Interviewer: What surface does the binder cover?

Designer: A patch of helices, loops and a short stretch of strand on a ParB N-terminal domain-containing protein from Coriobacteriia. It mixes basic, acidic and hydrophobic side chains. The structures, and every gain, loss or tie we discuss, are computed estimates rather than measurements.

Interviewer: The target sequence is: MLISDIIPYDRNARHNERAIPKVAESIREFGLRGTIGLESRENPVIVFGHTRVAACKSLGWTEIPDSKIEFCDDLTPDQIRLARARIPRA

The starting binder, a nanobody, is: QVQLVETGGGLVQTGGSLRLSCKASGRTSIFYAMGWFRQAPGKERDFVAKIILDDDSTTYADSVKGRFTISRDNASNMVYLLMNNLKPEDTAVYYCAAGMADDDDLTEPEDYVYWGQGTQVTVSS

A model of the two together, with the target as the first chain:
Amino acid sequence: MLISDIIPYDRNARHNERAIPKVAESIREFGLRGTIGLESRENPVIVFGHTRVAACKSLGWTEIPDSKIEFCDDLTPDQIRLARARIPRA
Amino acid sequence: QVQLVETGGGLVQTGGSLRLSCKASGRTSIFYAMGWFRQAPGKERDFVAKIILDDDSTTYADSVKGRFTISRDNASNMVYLLMNNLKPEDTAVYYCAAGMADDDDLTEPEDYVYWGQGTQVTVSS
């Protein structure tokens, strides 16, 4: 799947700026071993893996192998919200 | 769907060892990290250790470094916590956790979506 076709979740509450270099180093050395989660094939909005997608892009990747893409058809709406959101700290 | 089940807790004397096990079942292909947290009576759930499933890199809380080892078996969906040189302050309920987040240090309970029910570890003096 082309990275340019993947839609970032624009209200991602998680912060990944510090994590991107660490994740990119891991991908450079070991490859992308886990999966990226998207809502559906028709609406490929990221559910999980924002940092891994950004890290792949920073390494100059243009595609993520289809074998590393999972669609979140078996996650409930609540589970999707938890994957994207962080419980606010009081 | 997703379940995490901890085993291996028990009573052990100071200086002793235990190995905790966590079996993951269901759609485990979505996990990025798995880890262990612990909760002593009257305290909040504290980070113990994590392993990143993409590269097997590990992180430990300072209080357990050199004594505890997290590891995993890809074939069996098992994560282990080997606890050596146990101390009374290690007494707690130990929780296995799993999540898909990859954009933080992953050392806070809020970074994890799935949790086991916990296993008691008691270290007697």

Numbering runs sequentially along each chain, with no antibody scheme, and all mutations are in the binder. What does p.Tyr32Gln do?

Designer: Tyr32, in CDR1, rests against the target's Arg52. With glutamine, predicted affinity falls steeply. No reliable pose emerges, but an aromatic ring offers arginine a flat face that glutamine probably cannot match.

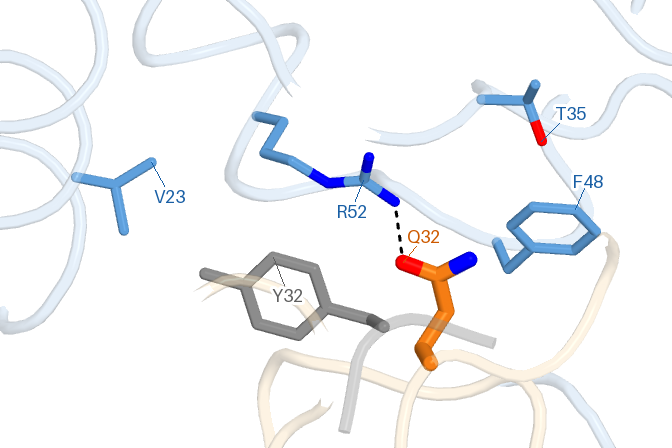
p.Tyr32Gln near target Val23, Thr35, Phe48 and Arg52, with the old side chain gray, the new one orange and target residues blue. Only one of the repeated predictions is pictured each time, with dashes for its possible hydrogen bonds; the text follows the consensus of the predictions, so the two can differ.

Interviewer: What about p.Asp102Thr/p.Tyr114Thr?

Designer: Both lie in CDR3. Asp102 sits against target Gly49, Thr51 and Arg52, hydrogen-bonding to Thr51 and the Thr51–Arg52 backbone and forming a salt bridge with Arg52. Tyr114 only grazes target Leu75 and Gln79. Predicted affinity falls sharply, and the pose is uncertain. Losing the aspartate's network is a plausible cause, though this candidate cannot separate the mutations.

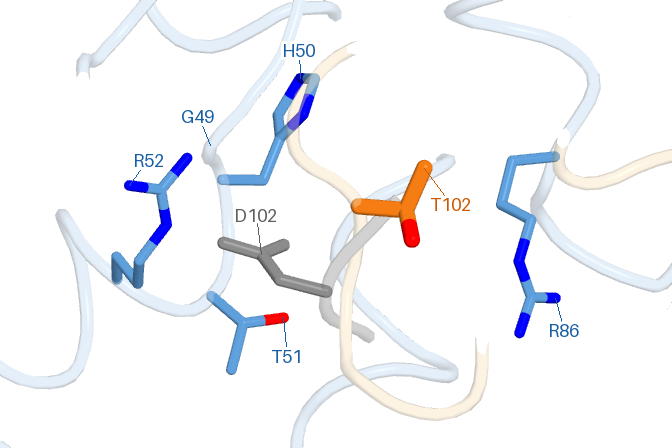
p.Asp102Thr beside target Gly49, His50, Thr51, Arg52 and Arg86.

Interviewer: And p.Ile30Leu?

Designer: Ile30, in CDR1, leans on the target's Phe48. The result is a large fall in predicted affinity, with no trustworthy pose. Leucine is just as hydrophobic but branches differently, so shape may matter here.

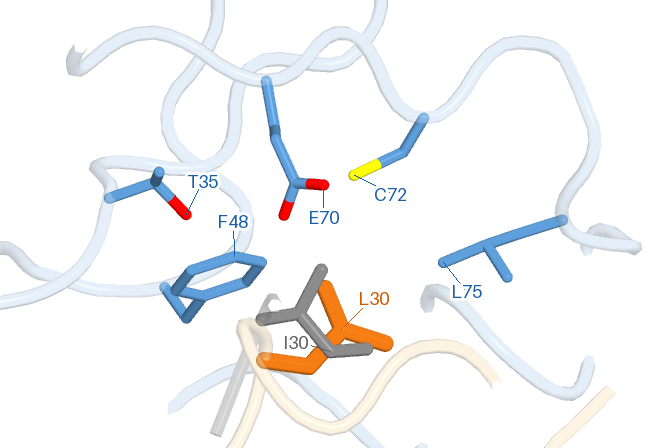
p.Ile30Leu near target Thr35, Phe48, Glu70, Cys72 and Leu75.

Interviewer: How does p.Asp102Glu/p.Asp104Lys fare?

Designer: Asp102 has its network around target Thr51 and Arg52, while Asp104, also in CDR3, pairs with target Arg18. Predicted affinity falls a long way, and the binder cannot be placed with confidence. Glutamate may overreach the hydrogen bonds, and lysine could repel Arg18. Either or both might be responsible.

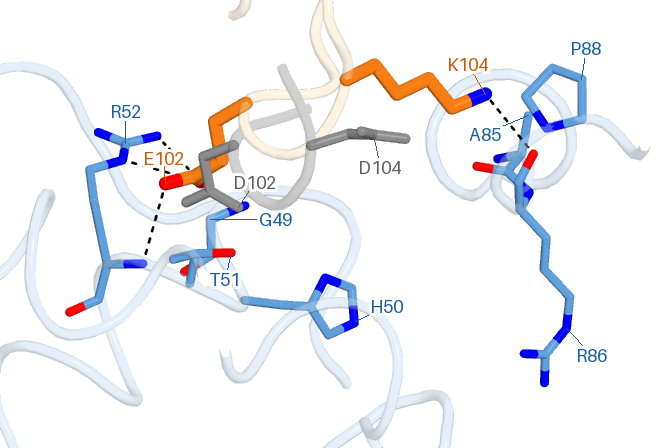
p.Asp102Glu/p.Asp104Lys with target Gly49, His50, Thr51, Arg52, Ala85, Arg86 and Pro88.

Interviewer: What happens with p.Ala101Val?

Designer: Ala101, in CDR3, just brushes the target's Arg14. Predicted affinity falls, and the starting design remains the current lead. There is no dependable pose, and so light a contact explains little, but a branched side chain might disturb the loop next to Asp102.

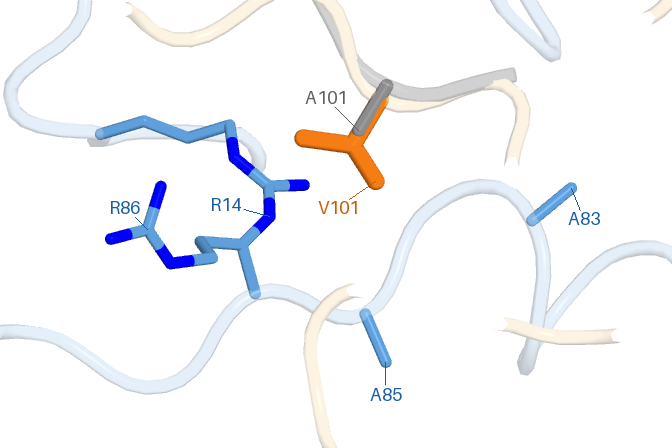
p.Ala101Val near target Arg14, Ala83, Ala85 and Arg86.

Interviewer: Now take p.Ile30Arg.

Designer: This replaces the isoleucine lying against target Phe48. Predicted affinity rises, making this candidate the current lead. Arg30 keeps the Phe48 contact, lies along target Glu70, and forms salt bridges with Glu70 and Asp74. Its long stem and charged tip seem suited to an aromatic ring bordered by acids. Binder Arg27 also gains a salt bridge to target Asp73. Meanwhile, binder Ser29 loses its hydrogen bond to Glu70, and binder Asp54 loses its packing on target Arg33 and its bond to the Gly34 backbone.

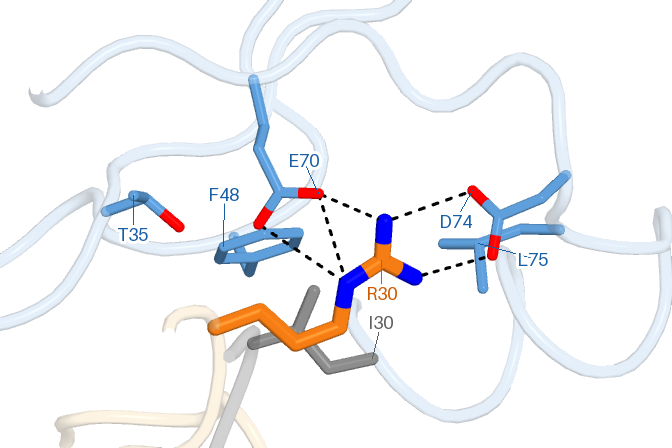
p.Ile30Arg among target Thr35, Phe48, Glu70, Asp74 and Leu75.

Interviewer: With Arg30 in place, what does p.Asp102Thr do alone?

Designer: Asp102 still holds the target's Gly49–Arg52 segment. Predicted affinity falls heavily, with no credible pose, so this mutation is damaging even without the change at binder Tyr114. Threonine can hydrogen-bond, but it presumably lacks the reach and charge this site needs.

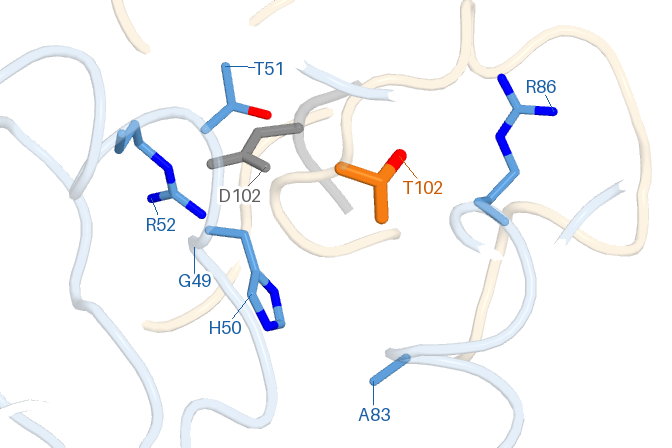
p.Asp102Thr laid onto the earlier design's pose, with target Gly49, His50, Thr51, Arg52, Ala83 and Arg86.

Interviewer: And p.Asp102Phe?

Designer: It removes the same bonds to target Thr51 and Arg52. Again the fall in predicted affinity is large and the pose unresolved. A bulky ring has no way to replace a carboxylate's hydrogen bonds, which likely leaves the target's polar groups unsatisfied.

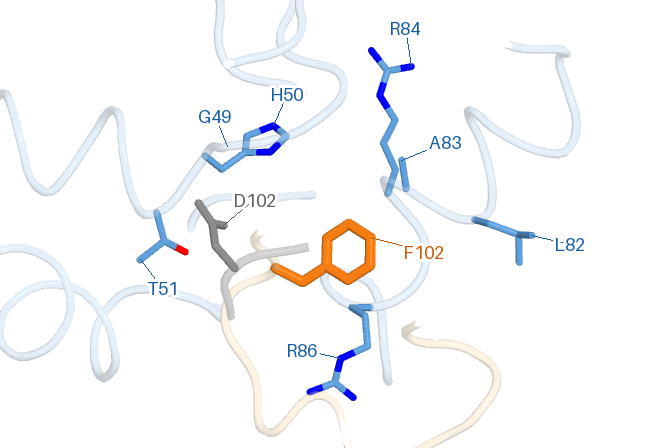
p.Asp102Phe laid onto the earlier design's pose, with target Gly49, His50, Thr51, Leu82, Ala83, Arg84 and Arg86.

Interviewer: What comes of p.Met100Phe?

Designer: Met100, in CDR3, nestles against target Phe48, and its backbone hydrogen-bonds to target Arg52. Predicted affinity falls severely. Without a reliable pose I can only infer that a rigid ring is too bulky where flexible methionine fits.

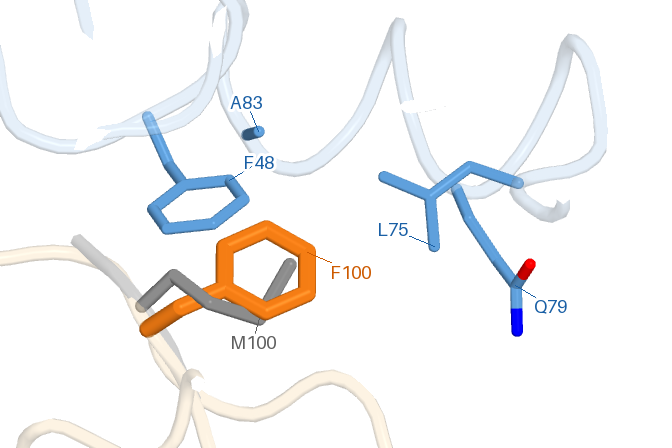
p.Met100Phe near target Phe48, Leu75, Gln79 and Ala83.

Interviewer: How about p.Asp111Gly?

Designer: Asp111, further along CDR3, lies against the target's Arg86 and makes a salt bridge with it. Glycine brings a steep fall in predicted affinity and no convincing pose. It removes the charge and may also loosen the loop.

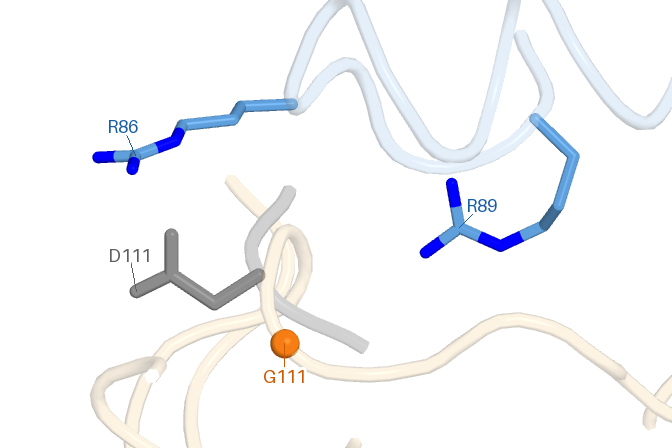
p.Asp111Gly beside target Arg86 and Arg89.

Interviewer: What does p.Arg30Leu/p.Asp54Leu give?

Designer: Arg30 spans target Phe48, Glu70 and Asp74. Asp54, in CDR2, now only skims target Ser26, Phe30, Arg33, Gly34 and Arg52. Predicted affinity falls far below that of the current lead, and the placement is uncertain. Leu30 is suspect, since it cannot form the salt bridges and fared badly before, but the pair leaves the effect of Leu54 unknown.

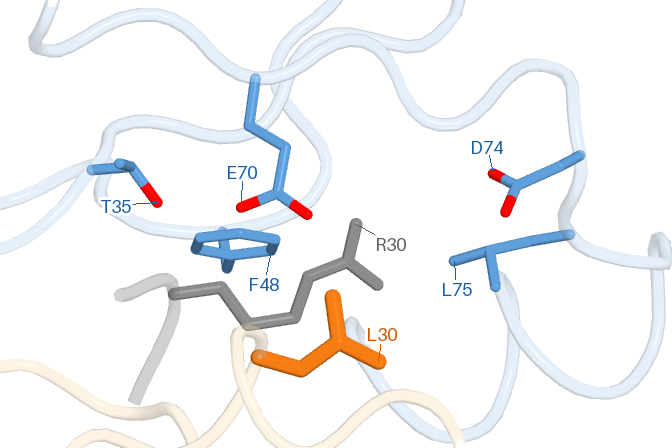
p.Arg30Leu among target Thr35, Phe48, Glu70, Asp74 and Leu75.

Interviewer: And p.Tyr32Val?

Designer: Tyr32 still rests on target Arg52. With valine, predicted affinity falls sharply and no firm pose appears. Valine is probably too short to cover the arginine, so hydrophobic character alone seems insufficient.

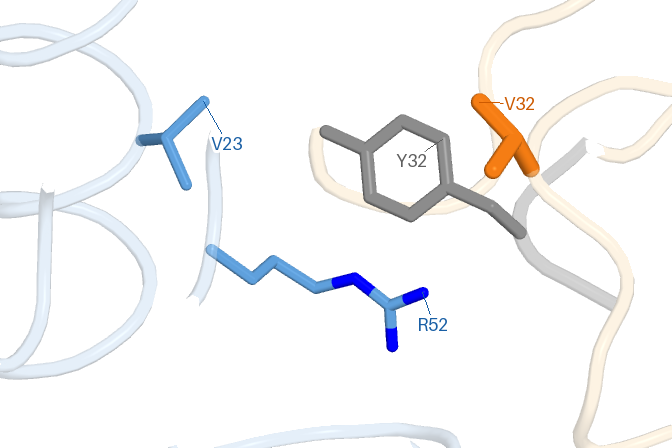
p.Tyr32Val near target Val23 and Arg52.

Interviewer: What about p.Asp54Leu by itself?

Designer: Asp54 makes only glancing contacts around target Ser26 and Arg33. Predicted affinity rises, and this candidate becomes the current lead. Leu54 settles against target Ser26, Ile27 and Arg33, its backbone hydrogen-bonding to Arg33, while binder Asp55 regains a hydrogen bond to Ser26. Despite the nearby arginines, this spot appears to reward nonpolar packing more than a loosely held charge. That also points to Leu30 as the problem in the earlier pair.

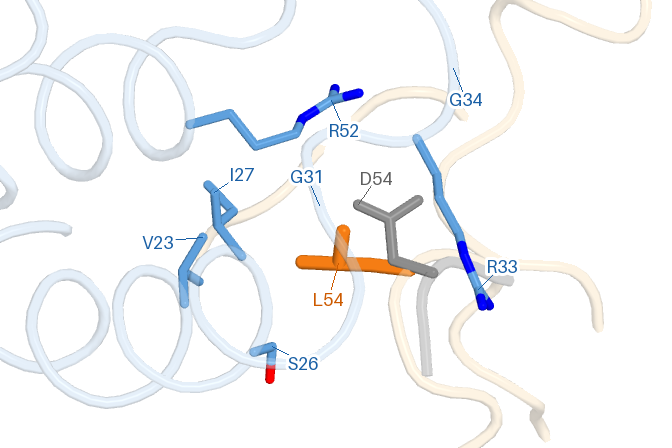
p.Asp54Leu with target Val23, Ser26, Ile27, Gly31, Arg33, Gly34 and Arg52.

Interviewer: With Arg30 and Leu54 carried forward, how does p.Arg30Leu/p.Tyr32Phe do?

Designer: Arg30 contacts target Phe48 and bridges to Glu70 and Asp74, and Tyr32 covers target Arg52. There is a large fall in predicted affinity, without a trustworthy pose. Every candidate with Leu30 has fared this way, so I cannot tell whether losing the tyrosine hydroxyl matters.

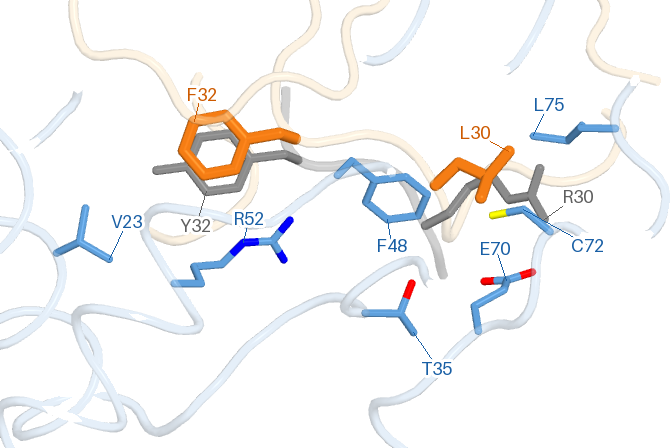
p.Arg30Leu/p.Tyr32Phe near target Val23, Thr35, Phe48, Arg52, Glu70, Cys72 and Leu75.

Interviewer: Consider p.Asp55Asn/p.Val113Leu.

Designer: Asp55, in CDR2, hydrogen-bonds to target Ser26 and sits against Ser26 and Phe30. Val113, in CDR3, touches target Gln79 and Leu82. Predicted affinity rises, and both mutations join the current lead. The new residues keep the same partners, so the contacts do not explain the gain. A neutral amide may sit better beside Phe30, or leucine may fill more space, but neither can be credited alone.

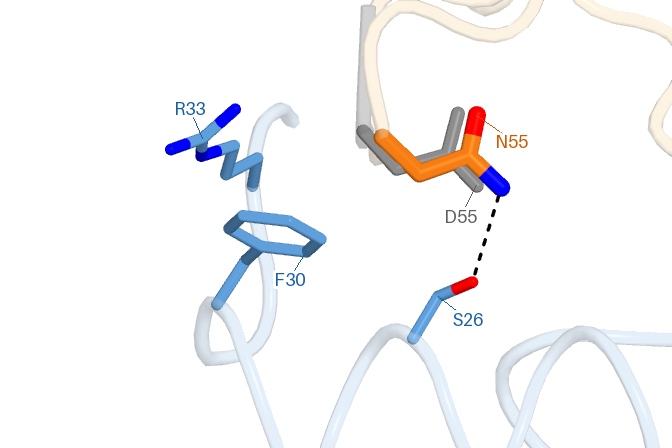
p.Asp55Asn beside target Ser26, Phe30 and Arg33.

Interviewer: What does p.Tyr32Trp do from there?

Designer: It replaces the ring lying on target Arg52. Predicted affinity falls, so Tyr32 stays. Trp32 keeps the Arg52 contact and reaches target Val23, but binder Leu54 loses its packing on target Ile27. An aromatic face seems to preserve the pose, while the extra bulk may unsettle its neighbor.

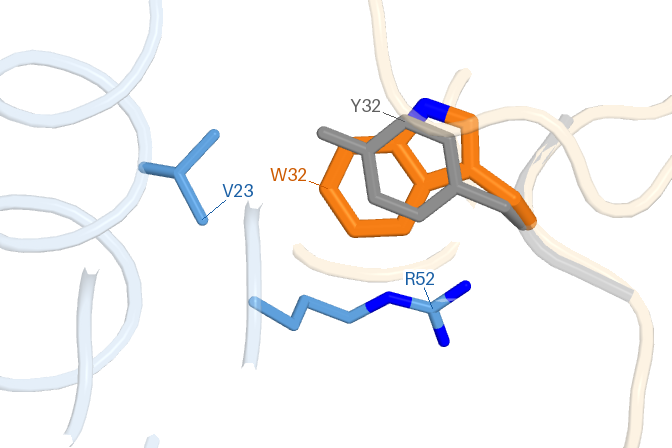
p.Tyr32Trp near target Val23 and Arg52.

Interviewer: And p.Met100Leu?

Designer: Met100 now touches target Ala83 as well as Phe48, with its backbone bonded to Arg52. Predicted affinity holds about steady, and the current lead keeps methionine. Leu100 retains the Phe48 contact and backbone bond but loses Ala83, while binder Asp56 gains a salt bridge to target Arg33. The site apparently accepts aliphatic side chains of similar size.

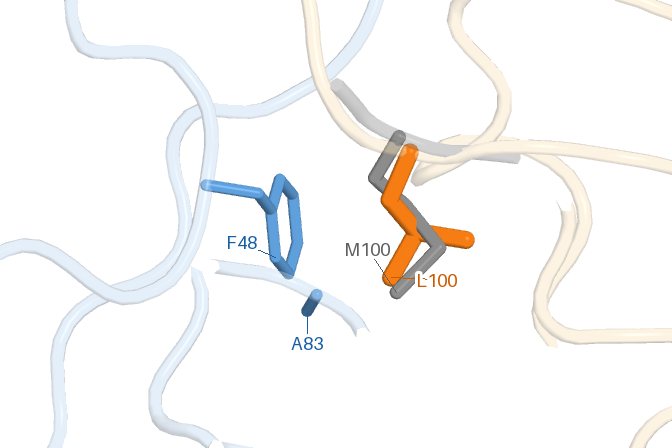
p.Met100Leu beside target Phe48 and Ala83.

Interviewer: What about p.Asp103Asn?

Designer: Asp103, in CDR3, paired with target Arg14 at the start, but now only brushes target His15 and Ala85. Predicted affinity is essentially unchanged, and the mutation is not kept. Asn103 lightly touches target Asn16, Ala19 and Thr51, suggesting that the charge contributes little here.

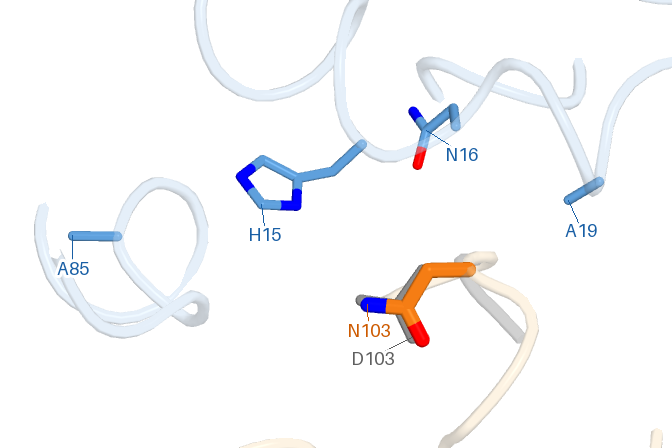
p.Asp103Asn near target His15, Asn16, Ala19 and Ala85.

Interviewer: Which design comes out best overall?

Designer: The one carrying p.Ile30Arg/p.Asp54Leu/p.Asp55Asn/p.Val113Leu. Its predicted affinity is far above that of the starting design, although the modelled interface is only moderately confident.

Its sequence is: QVQLVETGGGLVQTGGSLRLSCKASGRTSRFYAMGWFRQAPGKERDFVAKIILLNDSTTYADSVKGRFTISRDNASNMVYLLMNNLKPEDTAVYYCAAGMADDDDLTEPEDYLYWGQGTQVTVSS

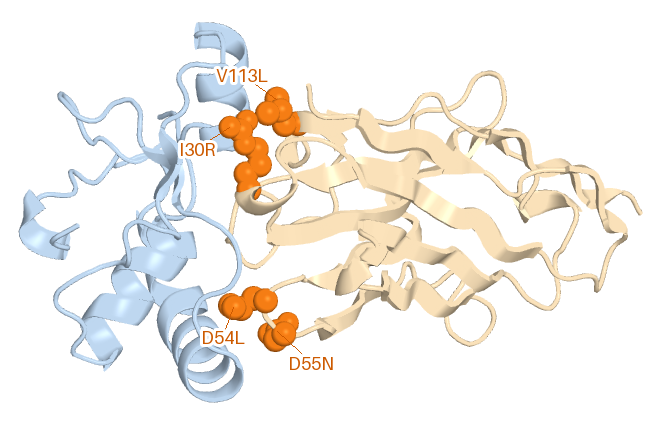
The whole final complex, with the target pale blue, the binder pale orange and side chains that differ from the start as orange spheres.

Interviewer: So what does this target want from a binder?

Designer: The predictions favor matching each part of its surface separately. In CDR3, they favor Asp102 against the target's Gly49–Arg52 segment and Asp111 against its Arg86, which binder Asp105 also pairs with. Position 100 suits methionine or leucine on target Phe48, whereas the charge at 103 looks dispensable.

In CDR1, they favor Arg30 reaching across target Phe48 to Glu70 and Asp74, alongside binder Arg27 on the same acidic patch, and Tyr32 over target Arg52. In CDR2, they favor leucine at 54 against target Ser26, Ile27 and Arg33. Binder Asn55, by target Ser26 and Phe30, and binder Leu113, by target Gln79 and Leu82, are supported only as a pair.

They argue against leucine at binder position 30, glutamine, valine or tryptophan at 32, phenylalanine at 100, valine at 101, and giving up the aspartates at 102 or 111.